Biochemist: The target is an SRPBCC domain-containing protein from Bacteroidota, possibly just one domain of it, and the binder is a nanobody.

Target sequence: MSHSIYFNFIIKSDKFSVYKAVSEPGHLENWWPLKCSGIPRVGEQFNFNFTDKYDWYAEVTSCKQWDHIHYKMTKSDDDWNSTTFGFKLKEKDNGTCLNFFHTDWSELNNHFKHSSFCWAMLLNGLKSYLEKGEIIPFEKRS

Starting nanobody: QVQLQESGGGLVQPGGSLRLSCAASGTSLNSYNLGWYRQAPGKERELVASILPNGVTSYAESVEGRFTISRDNVKNTLYLQMNSLKPEDTAMYYCRDFLNDSWGQGTQVTVSS

Computed backbone of the complex, before any changes:
């Protein structure tokens, strides 16, 4: 049985900026990892670095510019490995709707529940970054 | 209340240039996500260019390399510099403030020989 985390919300920003913020390393570094590298193209590897202790990797399994990007974890915590997270965008009259998922969890364990809370905090930081230009310092993100 | 007023549209020959302006009142533009949209007859309105509060810009593929969005925080004005204009760029152009969900009234750009 697999489990998923879902969030759906509006960002008062254009779809180009939202897509770049979830797909380009320089933008990702403003709301999530401390350092990031990768190219948003199917089959490419991303590195998400959080400190010397947390150096994570994912493969882009699906993407279409301005529409969506999916990341499958290849090296991370044991229970994050082989999970997929991603973003689907839809342009709306009042901004860009962001559909977030993190699926393929094998258990509803404590780390799943903690990750759900952390994602909510991080996604709120993404919203603030895009709407207001606010960059939450790495140590305060989650 | 933010109010947006576009200007600088007009008739131009293919290969020509125009500079659109969007003057804002009621707030400072440097704190907002801003964009230019266009709508050609019979088509849906489309995003052309955007600029984030931190100055990062993005462009539609059809205009990248030809159009430049910029912001003058002293004059509180958003610009769209349009170079190498093509007949396909003919449209009503609108500026937009995403945070306040505000639009200008539009300025017509017509590219015709």
């Amino acid at each position: 049985m697999s489990h998923s985390i879902y969030f759906n919300f509006i960002i008062k920003s254009d779809k180009f900026s939202v897509y770049k913020a979830v797909s380009e390393p320089g933008h990702l570094e403003n709301w999530w990892p401390l350092k990031c590298s990768g190219i948003p193209r199917v089959g490419e590897q991303f590195n998400f670095n959080f400190t010397d202790k947390y150096d994570w990797y994912a493969e882009v399994t699906s993407c279409k510019q301005w529409d969506h990007i999916h990341y499958k974890m290849t090296k991370s915590d044991d229970d994050w490995n082989s999970t997929t997270f991603g973003f689907k965008l839809k342009e709306k009259d009042n901004g860009t709707c962001l559909n977030f998922f993190h699926t393929d969890w094998s258990e509803l364990n404590n780390h799943f529940k903690h990750s759900s809370f952390c994602w909510a905090m991080l996604l709120n930081g993404l919203k603030s970054y895009l709407e207001k230009g606010e960059i939450i310092p790495f140590e305060k993100r989650s | 209340q933010v109010q947006l007023q576009e200007s600088g549209g007009g008739l131009v020959q293919p290969g020509g240039s125009l500079r659109l302006s969007c003057a804002a009142s009621g707030t400072s533009l440097n704190s907002y996500n801003l964009g230019w949209y266009r709508q050609a007859p019979g088509k849906e309105r489309e995003l052309v260019a955007s600029i984030l509060p931190n100055g990062v810009t993005s462009y539609a593929e059809s205009v990248e390399g030809r159009f430049t969005i910029s912001r003058d925080n002293v004059k509180n004005t958003l610009y769209l510099q349009m170079n190498s204009l093509k007949p396909e760029d003919t449209a009503m152009y609108y500026c937009r403030d995403f945070l306040n969900d505000s639009w200008g009234q539009g300025t017509q750009v017509t590219v015709s020989s």

Where do they meet?

Structural biologist: The site includes the target's stretch from Lys12 to Lys20, a strand and loop around Asp93, and a helix end around Leu130. The nanobody faces it with its CDR loops and some framework, numbered sequentially here rather than by an antibody scheme. All the structures and outcomes are computed, not measured.

Biochemist: How does Ser58→Thr, in the binder's CDR2, look for binding?

Structural biologist: Poor; predicted binding deteriorates sharply. Ser58 rests against the target's Phe16 and hydrogen-bonds to its Lys20. Threonine keeps the Phe16 contact but loses the bond, and the binder's Ser50, Leu52 and Ala60 lose packing, although its Asn33 gains a bond to the target's Leu130 backbone. The extra methyl may leave the hydroxyl badly placed.

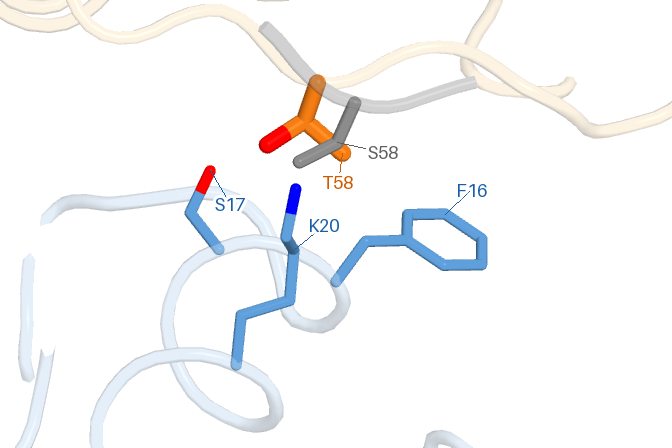
Ser58→Thr beside target Phe16, Ser17 and Lys20, with the old side chain gray, the new one orange and target residues blue. Dashes in these pictures mark polar contacts in a single prediction; the description keeps to bonds found in a majority of the models.

Biochemist: In which direction does Ser58→Asp push binding?

Structural biologist: Steeply downward, in the prediction. Aspartate might seem a natural partner for the target's Lys20, but this variant has no reliable placement on the target. Perhaps a charge is too costly to bury against the target's Phe16.

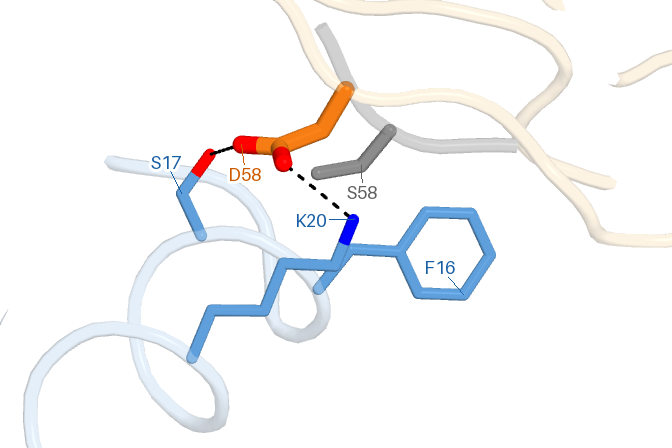
Ser58→Asp with target Phe16, Ser17 and Lys20.

Biochemist: Is Tyr59→Trp something I'd regret ordering, binding-wise?

Structural biologist: Not really; predicted binding is about unchanged. Either ring at this CDR2 position only grazes the target's Phe16 and Trp66, so the larger one adds little. Tyrosine stays.

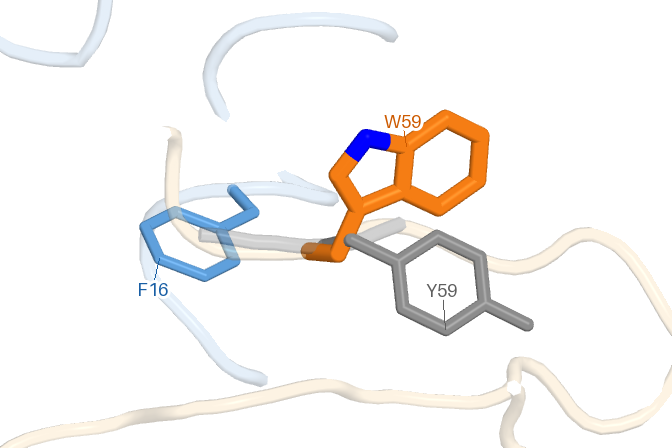
Tyr59→Trp with target Phe16.

Biochemist: Is the Ser50→His variant a weaker or stronger partner for the target?

Structural biologist: Much weaker, it appears from the prediction. Ser50, in CDR2, sits against the target's Asp14 and hydrogen-bonds to it. With histidine, no dependable arrangement of the complex emerges. I suspect the ring cannot fit where the small hydroxyl does.

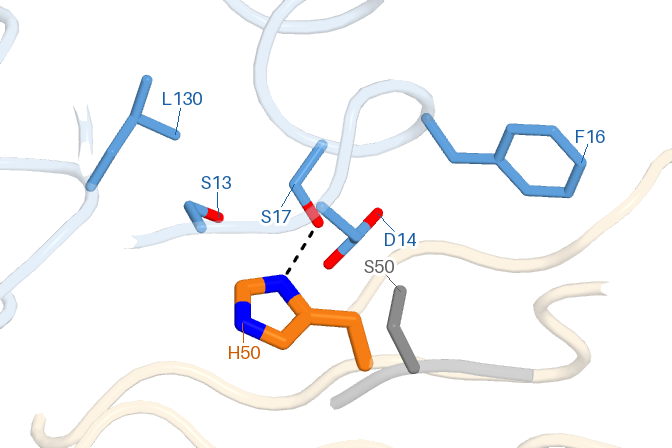
Ser50→His with target Asp14 and nearby Ser13, Phe16 and Ser17.

Biochemist: Is Arg96→Asp expected to increase affinity?

Structural biologist: No; a large decrease is expected. Arg96, in CDR3, donates a hydrogen bond to the backbone of the target's Asp93, and the variant cannot be placed with confidence. Aspartate cannot donate that bond, and may also be repelled by this acidic patch.

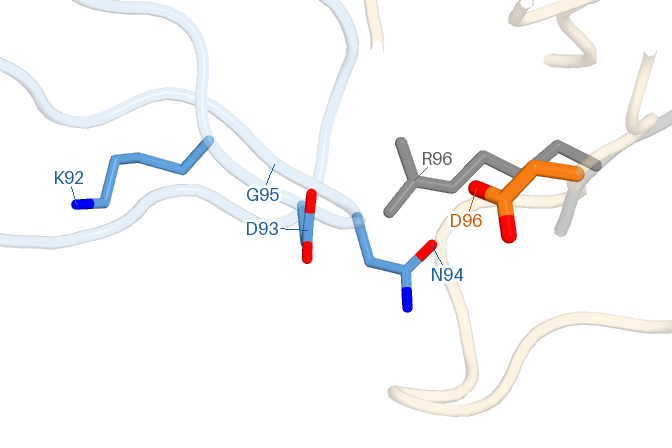
Arg96→Asp with target Lys92, Asp93, Asn94 and Gly95.

Biochemist: Could you tell me whether Phe98→His is likely to hurt the interaction?

Structural biologist: Yes, it is predicted to hurt. Phe98, in CDR3, lies across the target's Lys12, Ser13 and Asp14, and histidine lets go of Lys12. The binder's Leu99 picks up that contact and its Asn33 bonds to the target's Leu130 backbone, without making up the loss. The smaller, more polar ring probably covers this stretch less well.

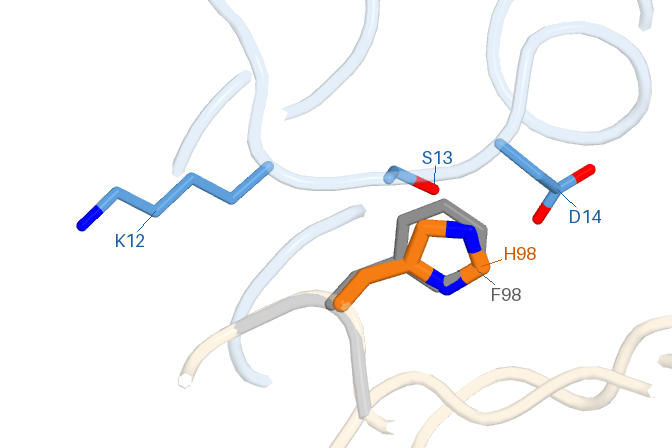
Phe98→His with target Lys12, Ser13 and Asp14.

Biochemist: How does Asp101→Asn look for binding?

Structural biologist: Promising: predicted binding improves. Asp101, in CDR3, only brushes the target's Asp93 and Asn94, whereas asparagine hydrogen-bonds to the Asp93 backbone. The amide supplies a donor and removes a negative charge near an acidic residue, and either could help. This variant replaces the starting nanobody as the best design so far.

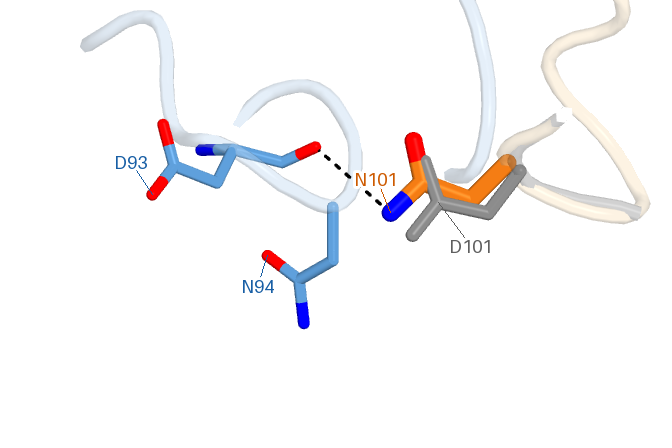
Asp101→Asn with target Asp93 and Asn94.

Biochemist: With Asn101 in place, in which direction does Arg96→Ser push binding?

Structural biologist: Far downward, as modelled. Arginine bonds to the target's Asp93 backbone, while the serine variant has no trustworthy bound structure. Since a neutral replacement fails as well as an acidic one, repulsion alone cannot be the explanation. Arginine's reach or positive charge probably matters.

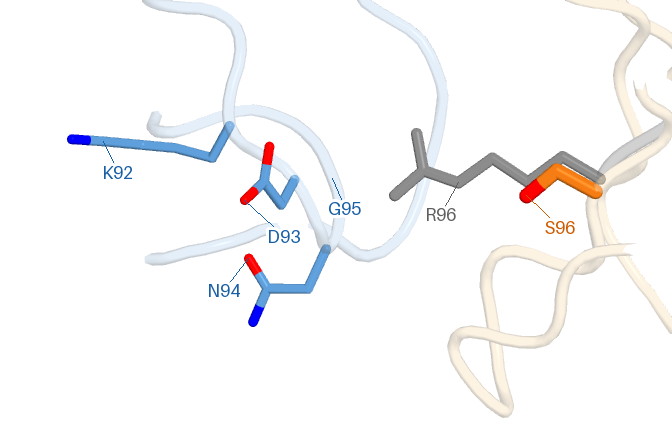
Arg96→Ser with target Lys92 through Gly95.

Biochemist: Would I regret ordering Pro53→Val?

Structural biologist: No, it improves predicted binding. Pro53, in CDR2, presses against the target's Lys132 and Gly133, while valine merely skims its Glu131 and Lys132. Elsewhere, the binder gains hydrogen bonds to the target's backbone, from Asn33 to Lys12 and Leu130, and from Arg96 to Lys92. It gives up Asn33's packing against target Ser13, Leu52's against target Leu130, and Ser50's bond to target Ser17. Removing the rigid proline may let the binder settle differently. Val53 joins Asn101 in the best design so far.

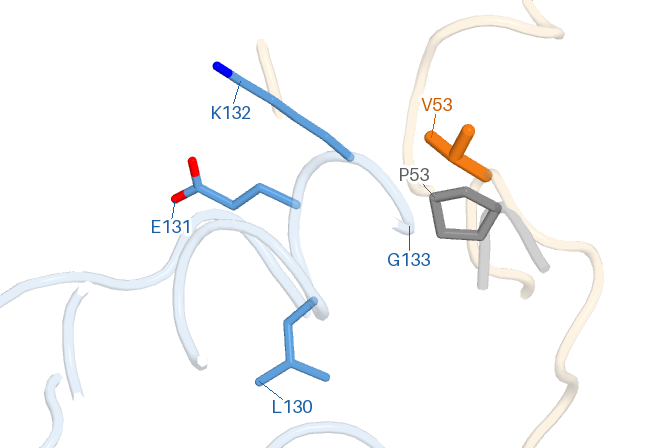
Pro53→Val with target Leu130, Glu131, Lys132 and Gly133.

Biochemist: On that background, does Ser58→Asp make a weaker or stronger partner?

Structural biologist: Far weaker again, by the prediction. Serine still contacts the target's Phe16 and Lys20, and aspartate again leaves the binder's position uncertain. The retained mutations apparently do not make this spot more tolerant.

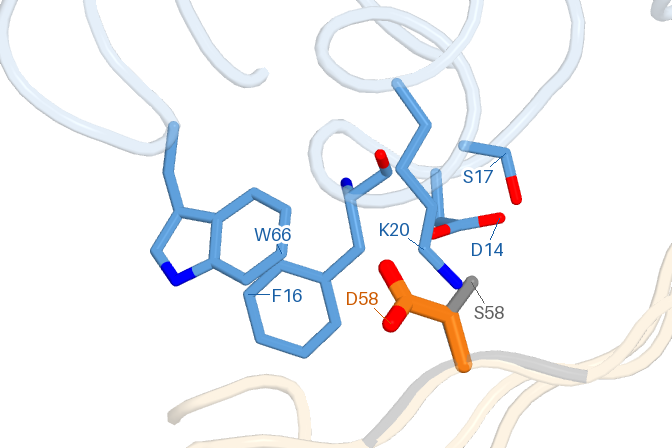
Ser58→Asp laid onto the earlier design's pose, with target residues including Phe16 and Lys20.

Biochemist: Is Ser31→Thr expected to increase affinity?

Structural biologist: No; essentially no change is expected. Neither side chain at this CDR1 position keeps a consistent contact with the target, so the added methyl presumably has nothing to act on. Serine stays.

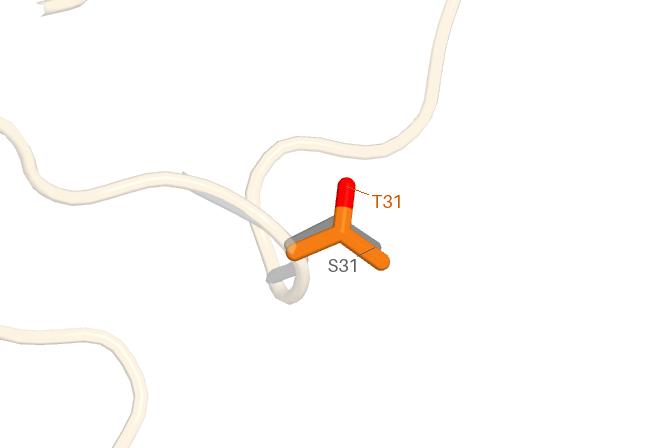
Ser31→Thr, with no target residue close enough to be drawn.

Biochemist: Is Asn33→Asp likely to hurt the interaction?

Structural biologist: Yes, the prediction is that it does. Asn33, in CDR1, hydrogen-bonds to the target's backbone at Lys12 and Leu130. Aspartate bonds to the target's Ser13 instead, and the binder's Asn101 loses its packing against target Asn94. Backbone carbonyls need a donor, which an amide has and a carboxylate lacks, so that is a plausible cause.

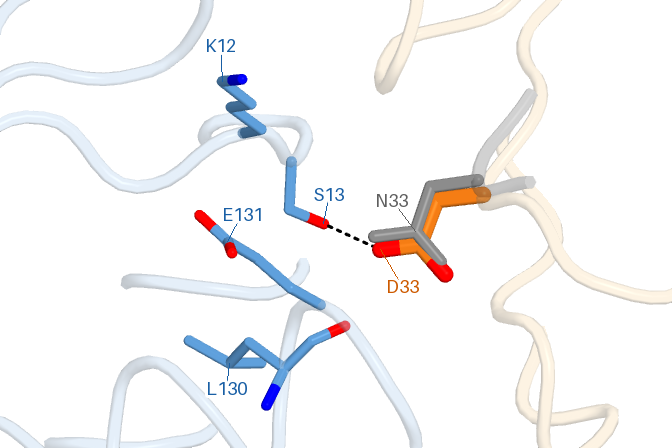
Asn33→Asp with target Lys12, Ser13, Leu130 and Glu131.

Biochemist: How does Leu52→Val look for binding?

Structural biologist: Unremarkable, with computed binding about the same. Leu52, in CDR2, leans on the target's Ser17, which the shorter valine hardly reaches. The binder's Val53 gains contact with target Lys132, while its Asn101 loses contact with target Asn94. These shifts may cancel out, and leucine stays.

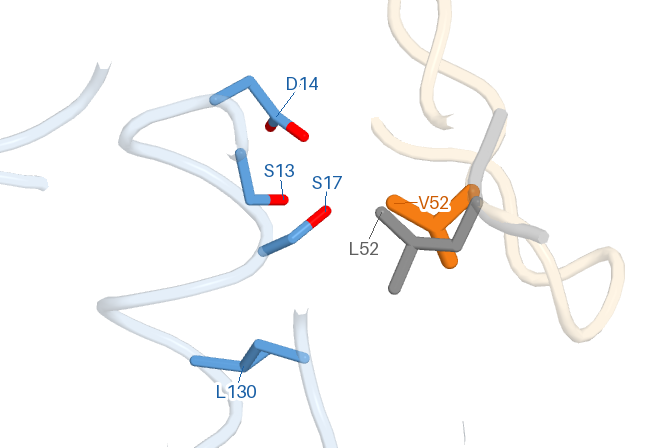
Leu52→Val with target Ser13, Asp14, Ser17 and Leu130.

Biochemist: In which direction does Tyr59→Phe push binding?

Structural biologist: Nowhere much; the prediction stays put. With or without its hydroxyl, the ring is at the fringe of the target's Phe16 and Trp66. As in the tryptophan trial, the choice of aromatic seems unimportant, and the mutation is not kept.

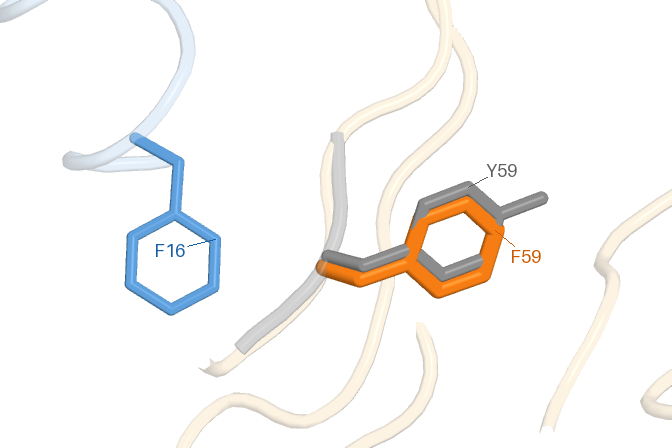
Tyr59→Phe with target Phe16.

Biochemist: Is Leu99→His something I'd regret ordering?

Structural biologist: No, binding is predicted to improve. Leu99, in CDR3, makes only glancing contact with the target's Lys12. Histidine nestles against the target's Glu131 and hydrogen-bonds to its backbone, while the binder's Val53 and Val56 gain packing against target Lys132 and His27, respectively. A ring that can both pack and hydrogen-bond seems to suit this helix end, and the mutation is kept.

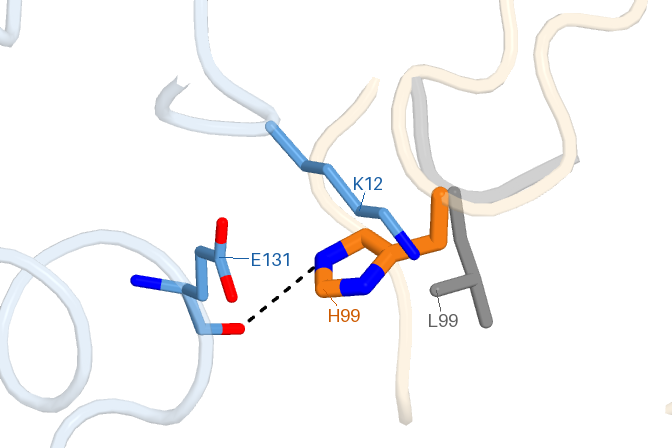
Leu99→His with target Lys12 and Glu131.

Biochemist: Which design comes out best overall?

Structural biologist: The one carrying Pro53→Val + Leu99→His + Asp101→Asn, which is predicted to bind far better than the starting nanobody, with a confidently modelled interface.

Its sequence is: QVQLQESGGGLVQPGGSLRLSCAASGTSLNSYNLGWYRQAPGKERELVASILVNGVTSYAESVEGRFTISRDNVKNTLYLQMNSLKPEDTAMYYCRDFHNNSWGQGTQVTVSS

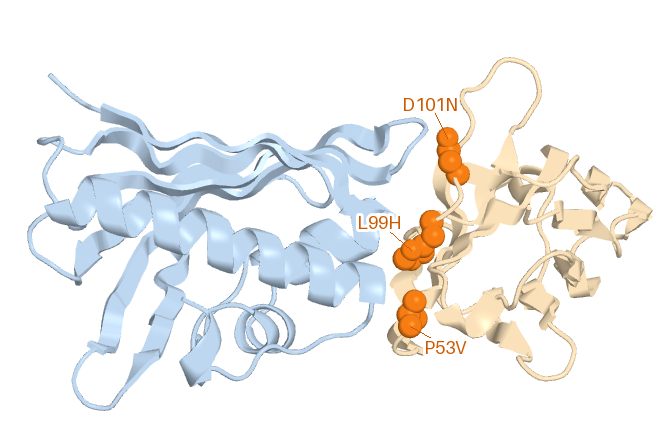
The whole final complex, with the target pale blue, the binder pale orange and the side chains that differ from the start as orange spheres.

Biochemist: So what does this target want from a binder?

Structural biologist: The predictions favor side chains that hydrogen-bond to its exposed backbone. The binder's Arg96 and Asn101 do that around target Asp93, its Asn33 at target Lys12 and Leu130, and its His99 at target Glu131. They also favor small serines at binder positions 50 and 58, the former against target Asp14 and the latter against target Phe16 and Lys20. Phenylalanine does better than histidine at binder position 98, and valine better than proline at 53. The framework's Tyr37, Leu47 and Ala60 contact the target too, but no trial tests them.

The mutations tried at binder positions 31, 52 and 59 make little difference. What the predictions argue against is enlarging Ser50 or Ser58, shortening Arg96, or having aspartate at position 33, 58, 96 or 101, even where a nearby target lysine makes a negative charge look attractive.